The surface this nanobody covers is a patch of helices and adjoining loops on glutathione S-transferase GstA from Enterobacteriaceae, where hydrophobic and charged side chains lie side by side. Every structure and binding outcome here comes from prediction, and none has been measured.

Target sequence: MRSWRRKLQYIDESLQDKQWLNGHRFTIADGYLFTVLRWAYAVKLNMEGYRHIEAWMKHIAARPSVAAALEAEGLK

Starting nanobody: DVQLVESGGGLVQPGGSLRLSCAASGRTDSIYVMGWFRQAPGKEREFIGAISLLLRITYYAVSEKGRFTISRDNSKNTLYLQMNSLRPEDTAVYYCAASDRLFYPERAEAYDYWGQGTLVTVSS

In silico complex, binder last:
């Protein structure tokens, strides 16, 4: 529990003032991290207080390709 | 601001079913979580379930597993609560809630917007 909380804090600090992980453009790394963090929300890990992660998640999820992928997975 | 309006409440016999609706209007672009709570007289507000609209994740309170189903109309910001096999202890005011945050759907304090509620009475 404590080790992945520190990983979340590291990620959160790394995302400060960034729309993308590399700071320049959306890459496959953003898609992969989004998937991992979405699972963290799904298993009810404490994600409260990681404001940069939240902002980044909202930004990534708003991309048409990501929104379409989430829609396809939400289909039964 | 966001406005939430619940509907579909009423009187129903034990064993019956009801479908509640929650219509969201206003600045709904930033609503990422919508949920259902209920409050019986003299009791604390109880979490029923929620949907993370952004992440496509559905949550249910452990106690409501199997009888209640939450769903959403993708074309509109309308949340539904299908309640089956209703019992007198389900009598309560049912509230819709919404948040522009992504986490802690069971915590009422995390929700910024609330409807005025719709009464469900289960009695013979």
């Amino acid at each position: 529990m404590r080790s992945w909380r520190r990983k979340l804090q590291y990620i959160d600090e790394s995302l400060q003032d960034k729309q993308w992980l590399n700071g320049h453009r959306f890459t496959i790394a953003d898609g992969y991290l989004f998937t991992v963090l979405r699972w963290a929300y799904a298993v009810k890990l404490n994600m409260e207080g990681y404001r940069h992660i939240e902002a980044w998640m909202k930004h990534i999820a708003a991309r048409p390709s990501v929104a379409a992928a989430l829609e396809a997975e939400g289909l039964k | 601001d966001v406005q939430l309006v619940e509907s579909g409440g009423g009187l129903v016999q034990p064993g019956g079913s009801l479908r509640l609706s929650c219509a969201a209007s206003g600045r709904t672009d930033s609503i990422y979580v919508m949920g259902w709570f209920r409050q019986a007289p003299g009791k604390e507000r109880e979490f029923i379930g929620a949907i993370s609209l952004l992440l496509r994740i559905t949550y249910y309170a452990v106690s409501e597993k199997g009888r209640f189903t939450i769903s959403r109309d993708n074309s509109k910001n309308t949340l539904y609560l299908q309640m089956n096999s209703l019992r007198p202890e389900d009598t309560a005011v049912y509230y819709c809630a919404a948040s522009d945050r992504l986490f802690y759907p069971e915590r009422a304090e995390a929700y910024d917007y609330w409807g005025q509620g719709t009464l469900v009475t289960v009695s013979s």

Residues are numbered sequentially along each chain, not by an antibody scheme. Each step makes substitutions in the best design so far, initially the starting nanobody.

Does predicted binding go up, go down or stay flat after L55K? Down, by a lot. In the binder's CDR2, L55 nestles against target F34, Y41 and M57, and its backbone hydrogen bonds to target R38. With lysine, no reliable pose emerges, probably because a charge is costly to bury among those hydrophobic residues.

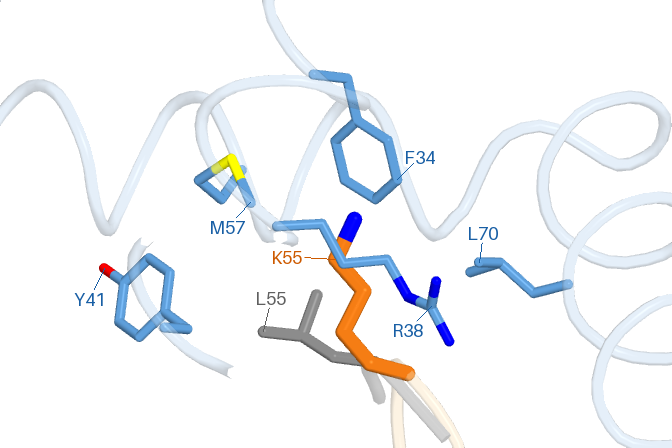
L55K overlaid on the earlier pose, with the old side chain gray, the new one orange and target F34, R38, Y41, M57 and L70 blue. Throughout, dashed lines are the polar contacts of just the one model drawn; the description keeps to bonds found in a majority of the models.

Would one anticipate weaker binding from L54V with R101F? Yes, much weaker binding is predicted. Binder L54 rests on target K58 and A61, while R101 in CDR3 only grazes target E54. The variant cannot be placed with confidence. Shortening the leucine may cost packing, but either substitution could be responsible.

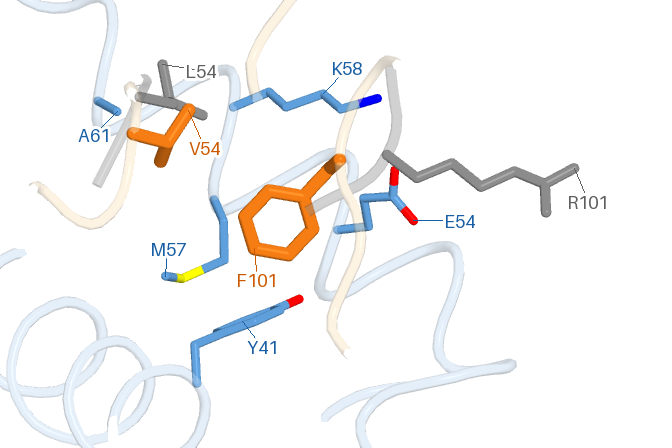
L54V and R101F overlaid on the earlier pose, near target Y41, E54, K58 and A61.

What happens to affinity when Y104S is introduced? Predicted affinity holds steady. This CDR3 tyrosine just brushes target E48, whereas serine hydrogen bonds to target Y41. Elsewhere, binder F103 gains packing on target M57, but binder R56 and Y59 lose hydrogen bonds. Gains and losses may cancel, and the serine is not kept.

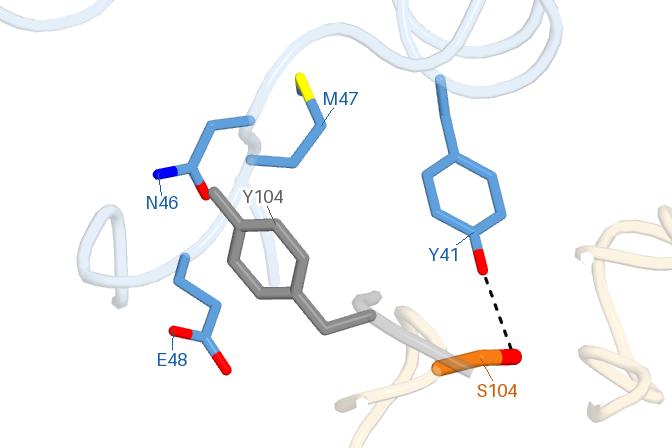
Y104S beside target Y41, N46, M47 and E48.

Is binding expected to be up, down or flat after Y104F? Flat. The ring trades a glancing contact with target E48 for one with target Y41, suggesting that the hydroxyl contributes little. The starting design stays.

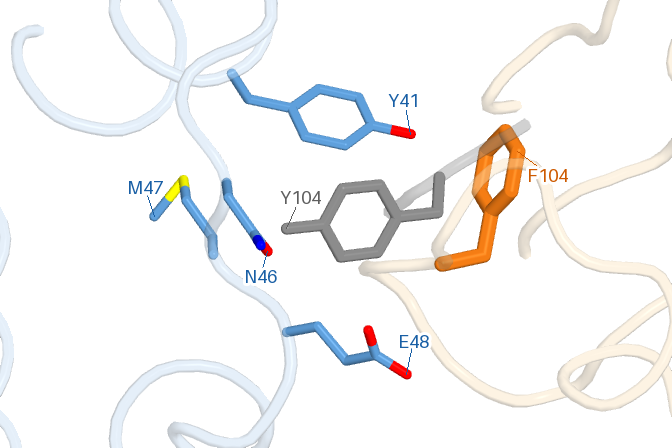
Y104F beside target Y41, N46, M47 and E48.

Should the R56E variant bind less well than the best design so far? Yes, far less well, by prediction. Binder R56 in CDR2 lies against target L70, forms a salt bridge with target E71 and hydrogen bonds through its backbone to target R38. Glutamate yields no dependable pose, plausibly because it puts one negative charge beside another.

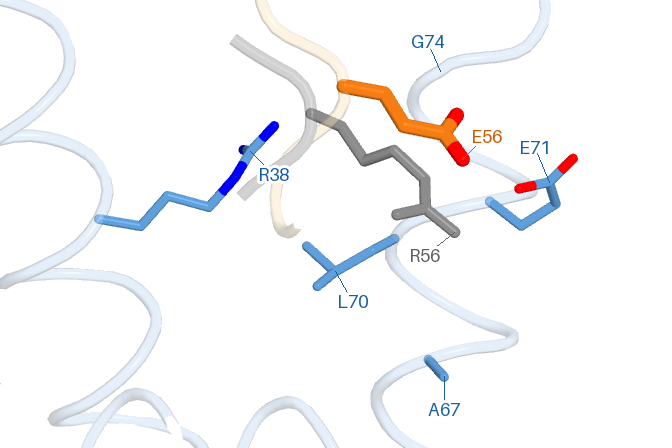
R56E overlaid on the earlier pose, near target R38, L70 and E71.

What does E106D do to affinity? The computed affinity hardly moves. Both acids at this CDR3 position only skim target K44, so shortening the side chain seems to disturb little. It is not carried forward.

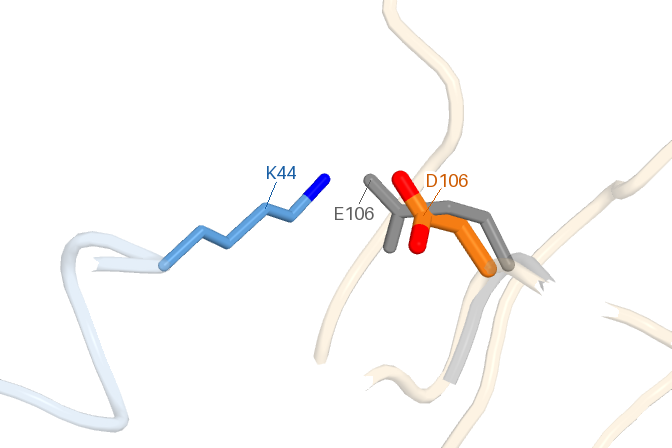
E106D beside target K44.

Up, down or flat: where does predicted binding go with R56I? It stays flat. Isoleucine gives up the salt bridge to target E71 but preserves the packing on target L70 and the backbone bond to target R38. The bridge therefore looks dispensable, which points to the added negative charge as glutamate's problem. Arginine remains.

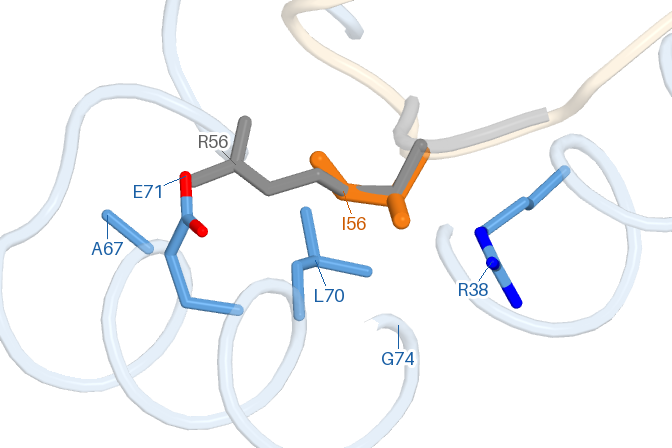
R56I beside target R38, L70 and E71.

Would one expect S52N with T58L to weaken binding? No, better binding is predicted, and both CDR2 substitutions are kept. Neither original residue has a steady contact, nor does the new asparagine, but binder L58 reaches target L75. Binder I51 joins it there, and binder R56 gains a backbone-to-backbone hydrogen bond with target K76, though binder I57 leaves target R38. Hydrophobic contact with this target loop is a likely explanation, but neither substitution is tested alone.

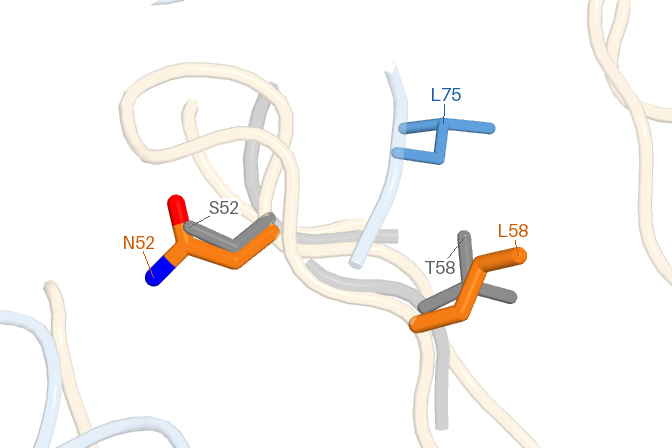
S52N and T58L with target L75.

How does affinity respond to Y32F with L102V? Predicted affinity falls. Binder position 32, in CDR1, still leans on target K58. Position 102, in CDR3, still meets target Y41, E54 and K58 and keeps its backbone hydrogen bond. The contacts do not explain the drop, and the pair is set aside.

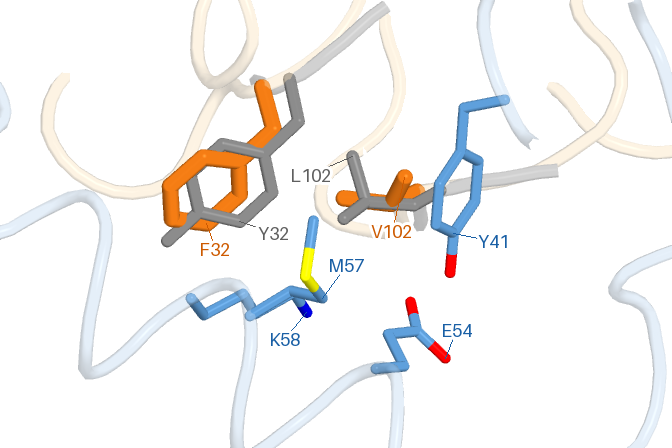
Y32F and L102V with target Y41, E54, M57 and K58.

Does modelled binding rise, fall or stay level after L54F with Y104N? It falls sharply. Phenylalanine adds target M57 to the leucine's contacts with target K58 and A61. Binder Y104, by now resting on target K44, gives way to an asparagine that scarcely reaches it, and binder R56 loses its backbone bond to target K76. The bulkier ring may displace CDR2, though the two effects cannot be separated.

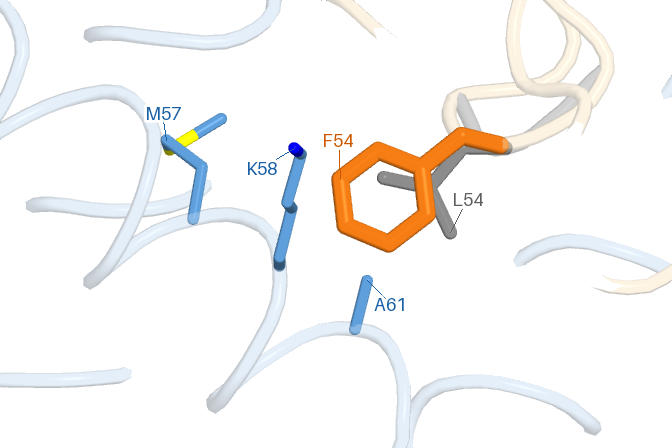
L54F beside target M57, K58 and A61.

Is weaker binding to be anticipated from Y32S with Y104P? No, the prediction improves, and this becomes the best design so far. Serine retains only a trace of the tyrosine's contact with target K58, and proline lets go of target K44. Meanwhile binder N52 now packs against and hydrogen bonds to target Y41, and binder I57 regains target R38, although binder L54 loses its packing and binder R56 its bond to target R38. Perhaps the pair lets the loops settle more favorably.

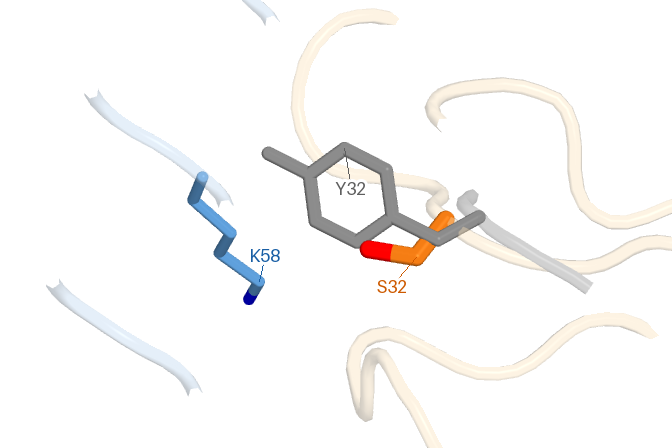
Y32S beside target K58.

What happens to affinity when L55R and R107Y are introduced? Predicted affinity plunges, and no convincing pose is found. Binder R107 in CDR3 is only lightly touching target E48 beforehand, whereas binder L55 sits among target F34, Y41 and M57. Given the earlier lysine result, a charge at position 55 is the likelier culprit.

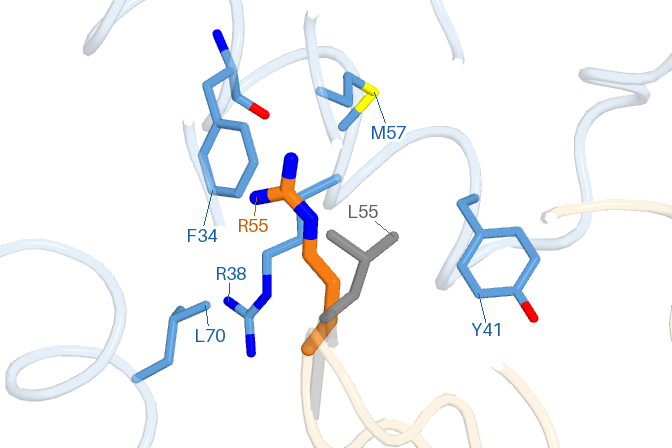
L55R overlaid on the earlier pose, near target F34, R38, Y41 and M57.

Is predicted binding up, down or flat after Y59L? Up, and the substitution is kept. The CDR2 tyrosine hydrogen bonds to target Y41 and lies against both it and target K44. Leucine forfeits the bond but keeps that packing and adds target A42. Binder L54 also returns to target K58, and binder F103 reaches target E54. A snug hydrophobic fit seems worth more here than the hydroxyl.

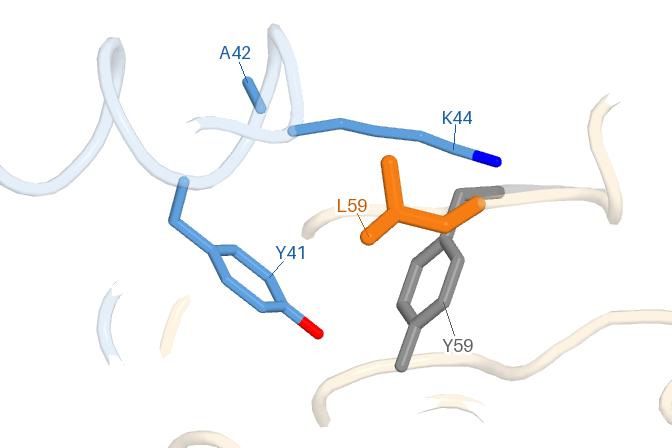
Y59L beside target Y41, A42 and K44.

Would L54E with F103M be expected to bind less well? Yes, far weaker binding is expected, with no trustworthy pose. Binder L54 rests on target K58, and F103 in CDR3 spans target Y41, M47, E54 and M57. Glutamate near a lysine may sound attractive, but it removes hydrophobic surface, while methionine replaces a broad ring with a flexible chain. Either loss could matter.

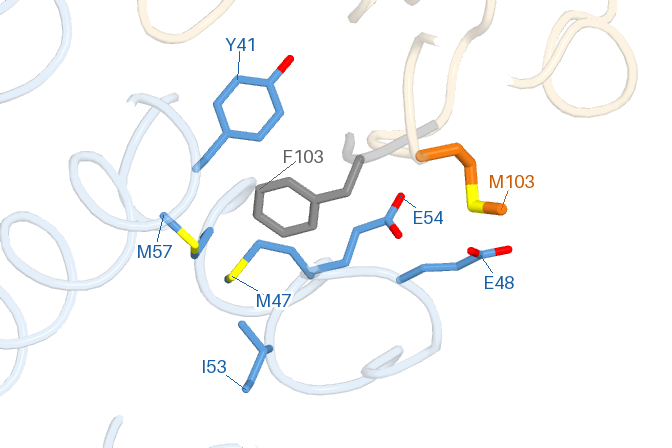
F103M overlaid on the earlier pose, near target Y41, M47, E54 and M57.

What becomes of affinity with R56T and L59Y? Computed affinity falls. Threonine hydrogen bonds to target R38 and holds on to target L70 and K76, but loses target E71. Tyrosine regains its bond to target Y41 while giving up target A42 and K44, and a salt bridge from binder R107 to target E48 disappears. Undoing the helpful Y59L probably contributes, so threonine's own effect is uncertain.

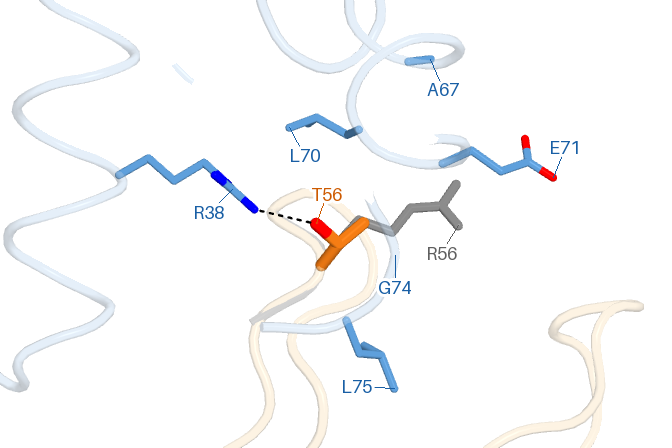
R56T beside target R38, L70, E71 and L75.

Up, down or flat: how does predicted binding fare after N52Y with R56H? Far down. Tyrosine still touches target Y41 but lacks the asparagine's hydrogen bond, and binder L59 and F103 both lose hold of that ring. Histidine lies against target L70, E71 and L75 without a salt bridge, and binder R101 approaches the like-charged target R51. Crowding around target Y41 is a plausible cause, though neither substitution is isolated.

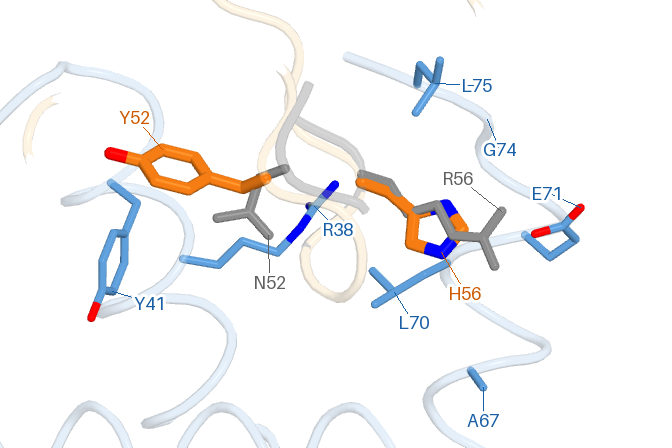
N52Y and R56H with target R38, Y41, L70, E71 and L75.

Would one anticipate a loss of binding from I57L with P105E? Yes, weaker binding is predicted. Leucine meets target R38, Y41 and A42 just as isoleucine does. In CDR3, glutamate exchanges proline's packing on target E48 for a hydrogen bond to the backbone of target M47. Binder N52 loses its bond to target Y41, and binder F103 slips off target E54. A looser loop or an acid near target E48 may be unfavorable, as may leucine's different branching.

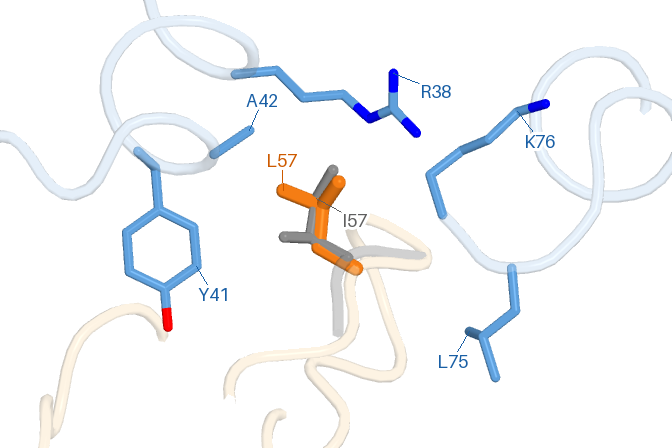
I57L beside target R38, Y41 and A42.

The best design overall is the one reached with Y59L. It carries Y32S, S52N, T58L, Y59L and Y104P, and it is predicted to bind far better than the start, with a confidently modelled interface.

Final nanobody: DVQLVESGGGLVQPGGSLRLSCAASGRTDSISVMGWFRQAPGKEREFIGAINLLLRILLYAVSEKGRFTISRDNSKNTLYLQMNSLRPEDTAVYYCAASDRLFPPERAEAYDYWGQGTLVTVSS

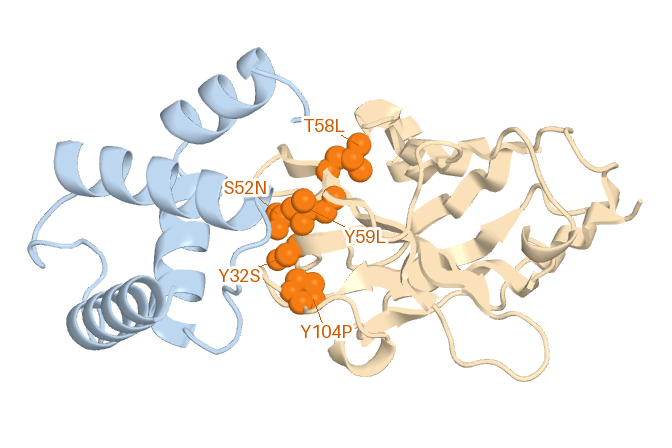
The whole final complex, with the target pale blue, the binder pale orange and side chains that differ from the start as orange spheres.

Against this target, the predictions favor hydrophobic packing centered on target Y41. Binder L55 fits among target F34, Y41 and M57, binder I57 and L59 cover target Y41 and A42, and the ring of binder F103 extends to target M47. A compact polar residue, binder N52, adds a hydrogen bond to the same target tyrosine. On one flank, aliphatic binder I51 and L58 meet target L75, and on the other, binder L54 and L102 rest on target K58.

Around this core, binder R56, E106 and R107 pair with target E71, K44 and E48 respectively, although isoleucine does about as well at position 56 in the starting design. Serine at binder position 32 and proline at 104 are favored together despite making little contact. The predictions argue most directly against a positive charge at binder position 55 or a negative one at 56. Less certainly, since the evidence comes from paired substitutions, they also discourage replacing binder L54 or F103, or putting a bulky ring at position 52.